Nanobody recognition of a bacterial EthD domain

The target was a bacterial EthD domain-containing protein, possibly a single domain of a longer chain. Its site was largely helical, with contributions from strands and loops, and mixed aromatic and aliphatic side chains with charged ones.

Target sequence: MHSIVFIFKRHAELTLEEFYHHYEHVHGPIARQLPGLVEYRQHPVREAGSGDGDYADKLQGYDAISTYTFESAEAAAVAWTSETGKILDDDTLRMLDVSTMITMPVTIRTVFTQS

Starting nanobody sequence: DVQLVESGGGLVQAGGSLRLSCAASGFTFRYYSMYWGRQAPGKGREWVSGIHFAGGYAAYASSVKGRFTISRDNAKNTLYLQMNNLKPEDTALYYCVKNGADGKPNLDPPESITYWGQGTQVTVSS

This is the structural model for those sequences.
């Protein structure tokens, strides 16, 4: 398994509402069509509420975290450079601030899931 | 204006090597995935290799995998293709490719406009 995390801010000219709608309903459907994709997760950052305490720190400037999992690094490279990957790149450049985006490789481990 | 200028082509013997360069200007290079394509005489355009803007992932057509290496230097706004173990079937006009996104916010359905350079000729003699 080969997983990558993207942490990003919406494009400065977008409202949060415009961003959340586009991320889920336009960007998500494109991303799910990537060849060799095993799992894709969206984690839109929500407004802090009662009980969030110190979780609402200075990283509030970031609007979302995306996680992509492929079968291998080769599968990921094929996906990113595919026609679907090109369309996704075009949408990414219009939806988020690429200049501040953080990208990191990760290993995803589920240590506990309540059934 | 987007400008893509390829160089490094030439005549080479089979088994030889060449390094192609693409000087890019008119856009913020590091934000864009970049690609190499080629067109052999009497044939259509063929995708050769691509390199992703985030994380440096690279992919290759099966015909060149293991022989060609795509790379980029974001400080120099330059895309490269190292070509080793060249074969006569690699003879083609090689061109670099940029997607059409301009980085402006746009919530319309995404469409891709592709920019191509003029190309650099690679000729591999047997």
């Amino acid at each position: 398994m080969h997983s990558i995390v993207f942490i990003f801010k919406r494009h400065a000219e977008l409202t949060l509402e415009e961003f959340y709608h586009h991320y889920e309903h336009v960007h998500g459907p494109i991303a799910r069509q990537l060849p060799g994709l095993v799992e894709y997760r969206q984690h839109p950052v929500r407004e802090a509420g009662s009980g969030d305490g110190d979780y609402a720190d200075k990283l509030q400037g970031y609007d979302a975290i995306s996680t992509y999992t492929f079968e291998s690094a080769e599968a990921a490279a094929v996906a990113w450079t595919s026609e679907t990957g090109k369309i996704l790149d075009d949408d990414t450049l219009r939806m988020l601030d690429v200049s501040t985006m953080i990208t990191m490789p990760v290993t995803i481990r589920t240590v506990f899931t309540q059934s | 204006d987007v400008q893509l200028v390829e160089s490094g082509g030439g005549l080479v013997q089979a088994g030889g090597s060449l390094r192609l360069s693409c000087a890019a200007s008119g856009f913020t290079f590091r934000y864009y995935s970049m690609y190499w394509g080629r067109q052999a005489p009497g044939k259509g355009r063929e995708w050769v290799s691509g390199i992703h803007f985030a994380g440096g992932y690279a992919a290759y057509a099966s015909s060149v995998k293991g022989r060609f290496t795509i790379s980029r230097d974001n400080a120099k706004n330059t895309l490269y293709l190292q070509m080793n173990n060249l074969k006569p079937e690699d003879t083609a006009l090689y061109y670099c490719v940029k997607n059409g996104a301009d980085g402006k916010p746009n919530l319309d359905p995404p469409e891709s406009i592709t920019y191509w350079g003029q190309g650099t000729q690679v000729t591999v003699s047997s």

Residues are numbered sequentially along each chain, not by an antibody convention. All structures and outcomes were computed rather than measured, so each change in binding reflects a prediction about that variant's interface. Each variant was made from, and compared with, the best design so far, called the incumbent.

The first variant carried Thr114Asp in CDR3, and the modelled interface deteriorated. Threonine had made no steady contact with the target, and with aspartate the nanobody could not be placed reliably. No lost contact explained the result.

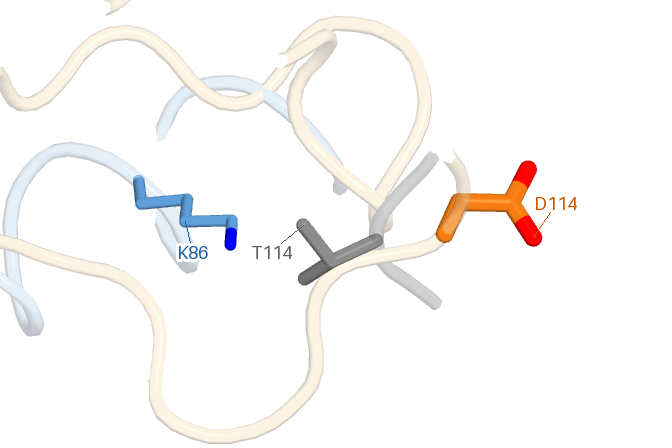
Thr114Asp overlaid on the earlier pose near target Lys86, with the old side chain gray, the new one orange and target residues blue. These views use one predicted model apiece and draw its polar contacts as dashes; a bond that most other predictions lack is treated as absent in the text.

Tyr35Asn, in CDR1, made the modelled interface deteriorate. The tyrosine had rested against target Thr81, whereas the asparagine variant had no dependable binding geometry. A short polar amide probably could not replace the packing surface of a ring.

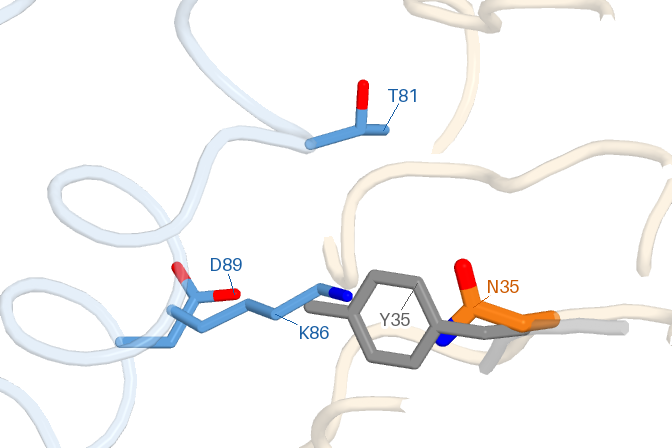
Tyr35Asn with target Thr81, Lys86 and Asp89.

With His52Leu in CDR2 and Asn99Tyr, Pro105Ala and Asn106Asp in CDR3, the modelled interface deteriorated. His52 had packed on target Trp80 and hydrogen-bonded to Asp89, a bond leucine cannot make. The other three had met the target at Lys86, the His11 loop and Arg94, respectively. The pose became uncertain, and no single mutation could be blamed.

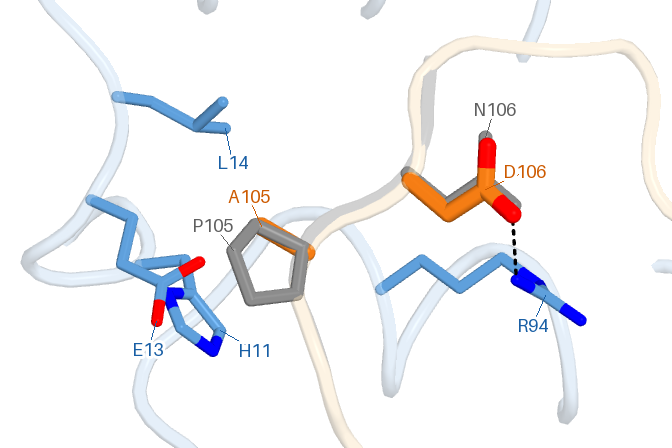
Pro105Ala and Asn106Asp with target His11, Glu13, Leu14 and Arg94.

Combining Tyr35Met, His52Ile, Ala58Glu and Ala101Ser caused the modelled interface to deteriorate, leaving no trustworthy pose. The two alanines had only grazed the target, at Ala77 and around Leu93. Losing the ring against target Thr81 and the hydrogen bond to target Asp89 seemed likelier causes, though neither was isolated here.

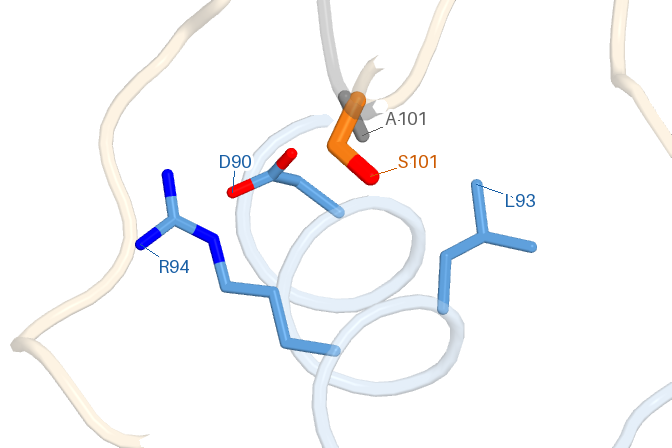
Ala101Ser with target Asp90, Leu93 and Arg94.

The next variant joined Tyr32Val, Asp102Glu, Glu111Asn and Thr114Tyr, and its modelled interface deteriorated. Only Tyr32, in CDR1, had made a firm contact, lying on target Leu93. Glu111 had brushed target Asp90 and Arg94, and the others had no steady partners. Valine may have been too short to cover the leucine, but the complex was too uncertain to tell.

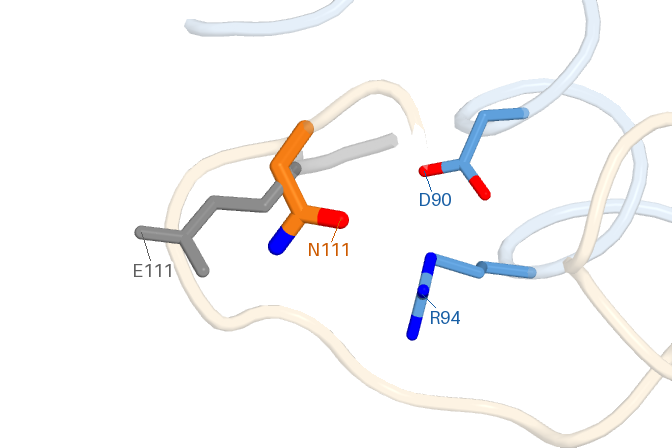
Glu111Asn with target Asp90 and Arg94.

With His52Arg, Ala54Ile, Glu111Val and Thr114Asp, the modelled interface improved greatly, and this variant became the incumbent. Arg52 kept the packing on target Trp80 and turned the hydrogen bond with Asp89 into a salt bridge, as suits a long, positive side chain. Where Ala54 had grazed target Phe6, the larger isoleucine packed on Met101. The binder's Phe53 gave up that methionine and gained target Leu93, while its Tyr31 lost target Ser99.

In CDR3, Val111 made a backbone hydrogen bond to target Asp90, perhaps eased by removing a negative charge from beside that acid. Asp114, unfavorable alone in the starting design, lightly touched target Lys86. All four mutations were carried forward, and this comparison could not divide the credit among them.

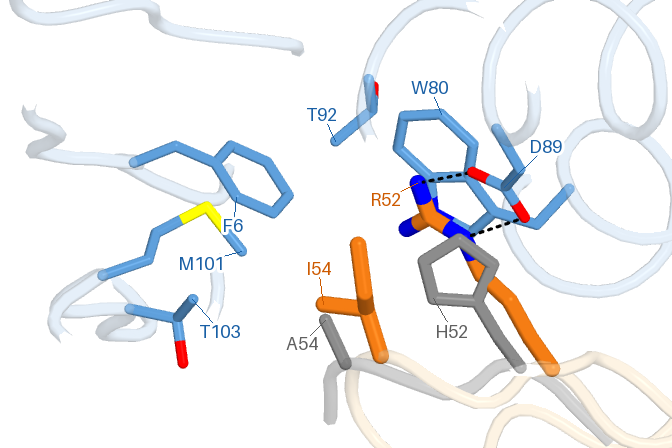
His52Arg and Ala54Ile with target Phe6, Trp80, Asp89 and Met101.

Tyr35Phe improved the modelled interface and was adopted into the incumbent. By this stage the tyrosine lay against target Lys86, and phenylalanine packed on both Lys86 and Thr81. Removing the hydroxyl presumably let the ring settle against the nonpolar parts of those side chains. The gain came even though the binder's Asp114 now sat near the like charge of target Glu83.

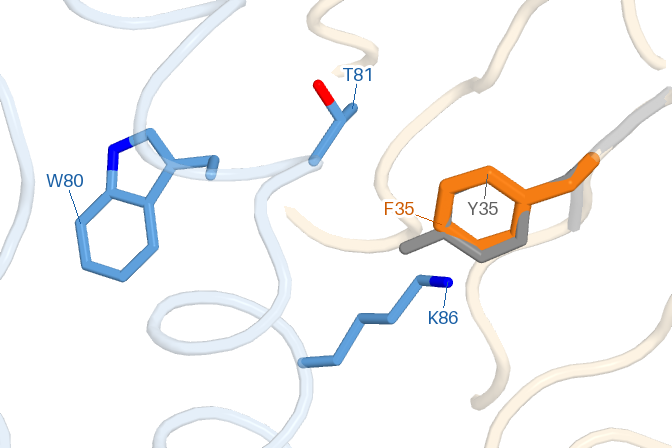
Tyr35Phe with target Trp80, Thr81 and Lys86.

Under Asn99Tyr alone, the modelled interface deteriorated sharply. Tyrosine kept the asparagine's contact with target Lys86 and added Ile87, but the binder's Ala59 lost target Ala77, and its Asp114 moved away from target Glu83. The bulky ring may have shifted the nanobody, gaining a local contact at the expense of the wider fit.

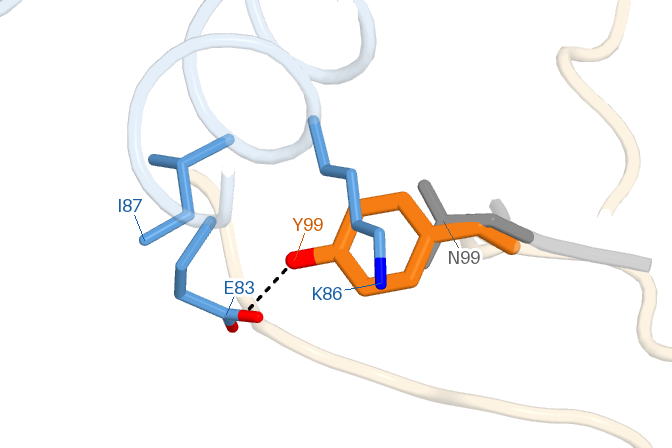
Asn99Tyr with target Glu83, Lys86 and Ile87.

Gly50Leu, in CDR2, brought a large deterioration of the modelled interface. Glycine had just reached target Thr81, and with leucine no convincing complex emerged. There was probably no room for a branched side chain so near the target helix.

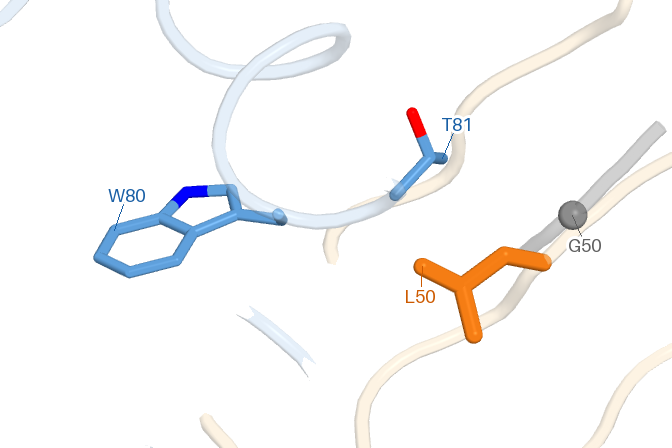
Gly50Leu with target Trp80 and Thr81.

When Arg52Leu, Ile54Asn, Tyr57Phe and Pro105Ala were made together, the modelled interface deteriorated severely, and the pose was left in doubt. Leucine could not form the salt bridge to target Asp89, nor phenylalanine the hydrogen bond to target His2. The nonpolar side chains facing target Met101 and the His11 loop were also made polar or smaller. Any of these changes could have contributed.

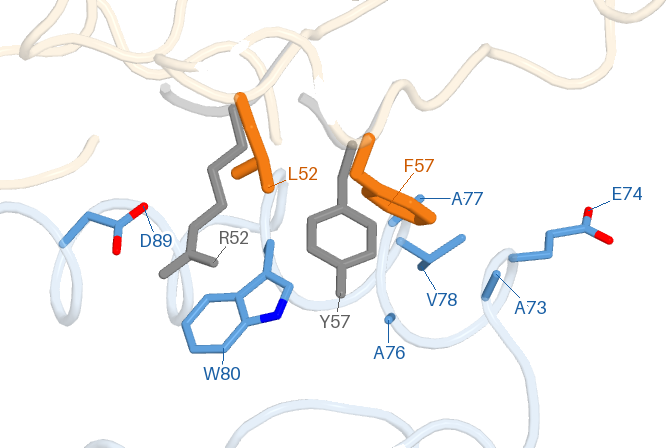
Tyr57Phe and Arg52Leu overlaid on the earlier pose, with target Ala76, Ala77, Trp80 and Asp89.

Phe35Tyr, Ile54Thr, Tyr57Phe and Ser112Asp together made the modelled interface deteriorate greatly, with no reliable placement of the binder. The set restored the less favored tyrosine at 35, shortened the side chain on target Met101 and removed the hydroxyl bonded to target His2. Ser112 had hydrogen-bonded to target Glu83, which an aspartate would be expected to repel. The individual costs remained unknown.

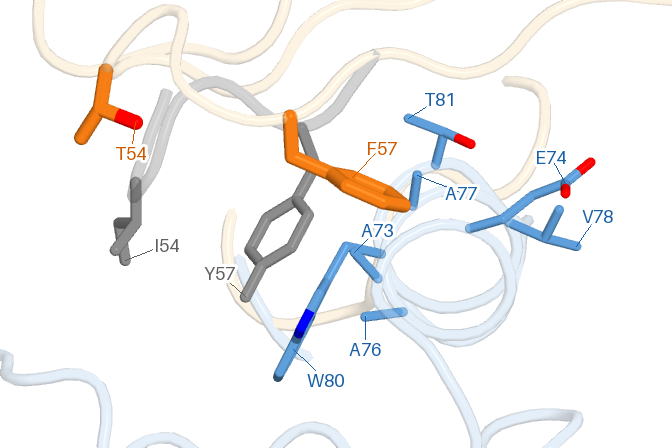
Tyr57Phe and Ile54Thr overlaid on the earlier pose, with target Ala76, Ala77, Trp80 and Thr81.

A variant with Tyr31His, Arg52Lys, Phe53Leu and Ala59Gly showed a steep deterioration of the modelled interface. His31 still met target Val98, and Lys52 kept both the Trp80 packing and the Asp89 salt bridge. Leu53, however, lost target Leu93, while Gly59 lost target Ala77 and scarcely reached Thr81. New contacts elsewhere, including a hydrogen bond from the binder's Ser33 to target Asp89, did not compensate. Thinner packing was a plausible cause, although lysine could not be cleared.

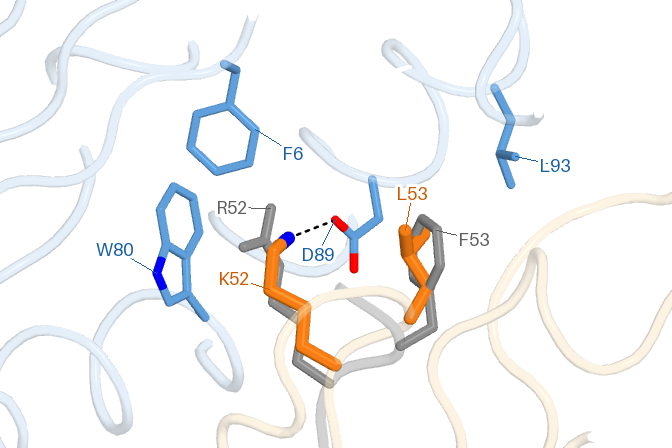
Arg52Lys and Phe53Leu with target Phe6, Trp80, Asp89 and Leu93.

On its own, Tyr57Ala made the modelled interface deteriorate markedly. This CDR2 tyrosine had hydrogen-bonded to target His2 and packed against His2, Ala76, Ala77 and Trp80, spanning a strand and a helix. Alanine held no steady contact. The tyrosine thus appeared to be an anchor, though the roles of ring and hydroxyl were not separated.

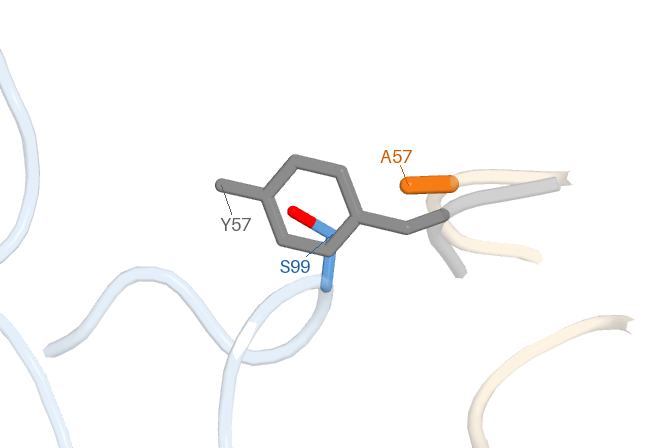
Tyr57Ala with target Ser99, the old binder overlaid on the new pose.

The reversion Arg52His caused the modelled interface to deteriorate. Histidine still packed on target Trp80 but offered Asp89 a hydrogen bond in place of the salt bridge. The binder's Ser33 also bonded to that aspartate, and its Ile54 gained target Phe6 and Thr103, while Phe53 and Ala59 lost target Leu93 and Thr81, respectively. This single change supported a real share for arginine in the earlier gain, probably through its charge and reach.

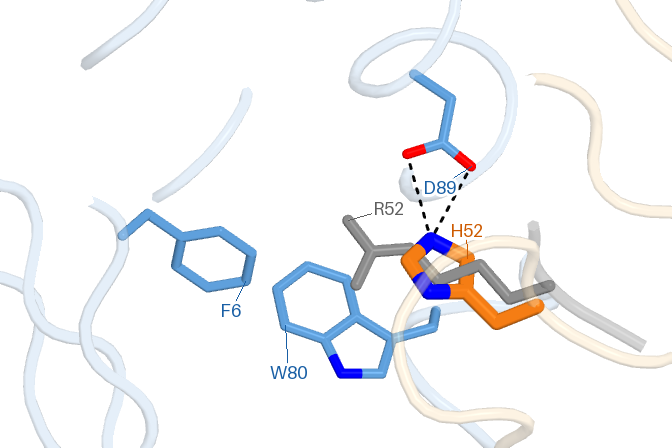
Arg52His with target Phe6, Trp80 and Asp89.

With Asn99Arg, the modelled interface deteriorated heavily. Asparagine had packed on target Lys86, and the arginine variant found no well-defined pose. Repulsion from the lysine may have contributed, but neutral tyrosine had also fared badly here, so excess size was the simpler common explanation.

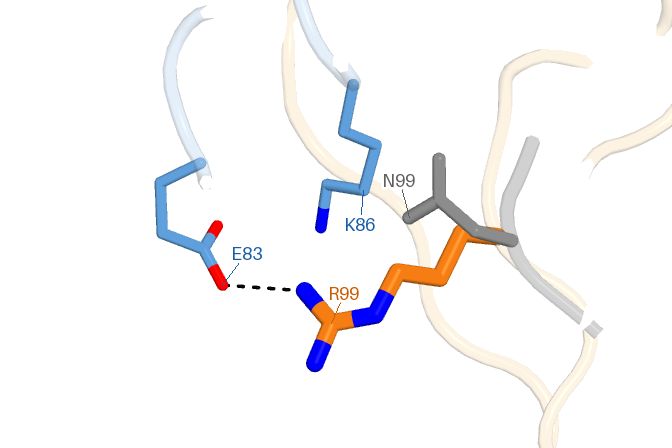
Asn99Arg with target Glu83 and Lys86.

Tyr57Gly, Pro105Trp, Leu107Tyr and Asp114Gln together produced a large deterioration of the modelled interface. Gly57 kept only a faint touch on target Ala77. Trp105 exchanged target His11 and Glu13 for Leu14, His22, Arg94 and Met95, while Tyr107 hydrogen-bonded to target Glu18 but lost Leu14 and His22. Gln114 lacked the salt bridge that Asp114 made with target Lys86 in the incumbent, and the binder's Asn106 lost its backbone bond to target Arg94. Given the alanine result, removing Tyr57 might have sufficed, so the CDR3 mutations could not be judged separately.

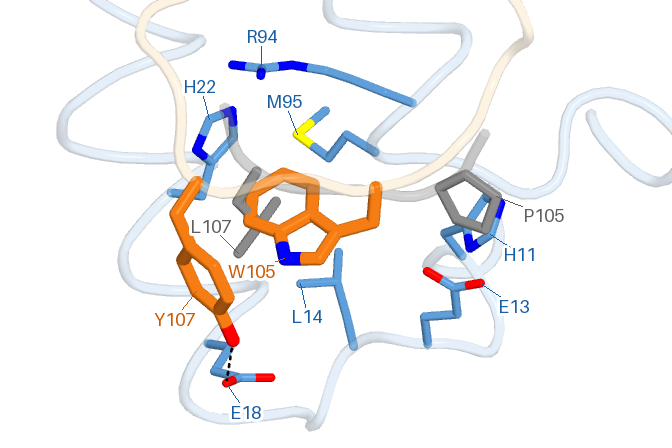
Pro105Trp and Leu107Tyr with target His11, Glu13, Leu14, Glu18, His22, Arg94 and Met95.

The best design overall carried Tyr35Phe, His52Arg, Ala54Ile, Glu111Val and Thr114Asp. Its modelled interface was greatly improved over the start and was predicted with confidence.

Final nanobody sequence: DVQLVESGGGLVQAGGSLRLSCAASGFTFRYYSMFWGRQAPGKGREWVSGIRFIGGYAAYASSVKGRFTISRDNAKNTLYLQMNNLKPEDTALYYCVKNGADGKPNLDPPVSIDYWGQGTQVTVSS

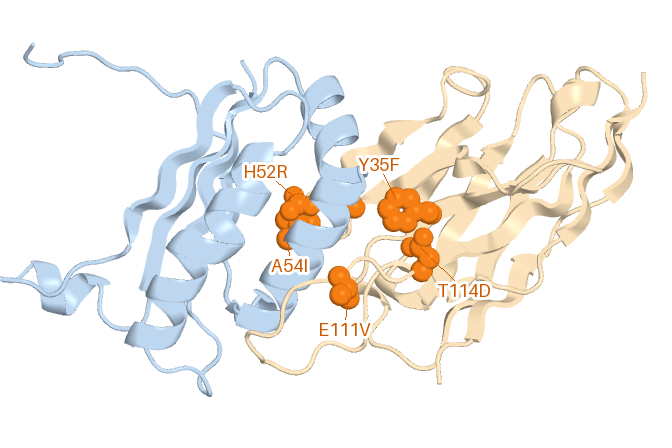
The final complex, with the target pale blue, the binder pale orange and the side chains that differ from the start as orange spheres.

For this target, the predictions favored a binder anchored around Trp80. The clearest preferences were tyrosine at binder position 57, reaching the target's His2, Ala76, Ala77 and Trp80; arginine at 52, lying on Trp80 and pairing with Asp89; and phenylalanine at 35, against Thr81 and Lys86. Small residues were favored nearby, glycine at 50 and asparagine at 99.

Other features accompanied the best prediction without being shown individually to help. The binder's Tyr31, Tyr32, Phe53 and Ile54 covered the nonpolar patch of target Val98, Leu93 and Met101, and its framework Lys65 paired with target Glu74. In CDR3, Pro105, Leu107 and Pro110 supplied packing, while Asn106, Val111, Ser112 and Asp114 made polar links to target Arg94, Asp90, Glu83 and Lys86, respectively.

The predictions argued against removing the ring at binder position 35 or 57, giving up the positive charge at 52, and adding bulk at 50 or 99. New contacts were of little predicted value when established ones were lost along the way.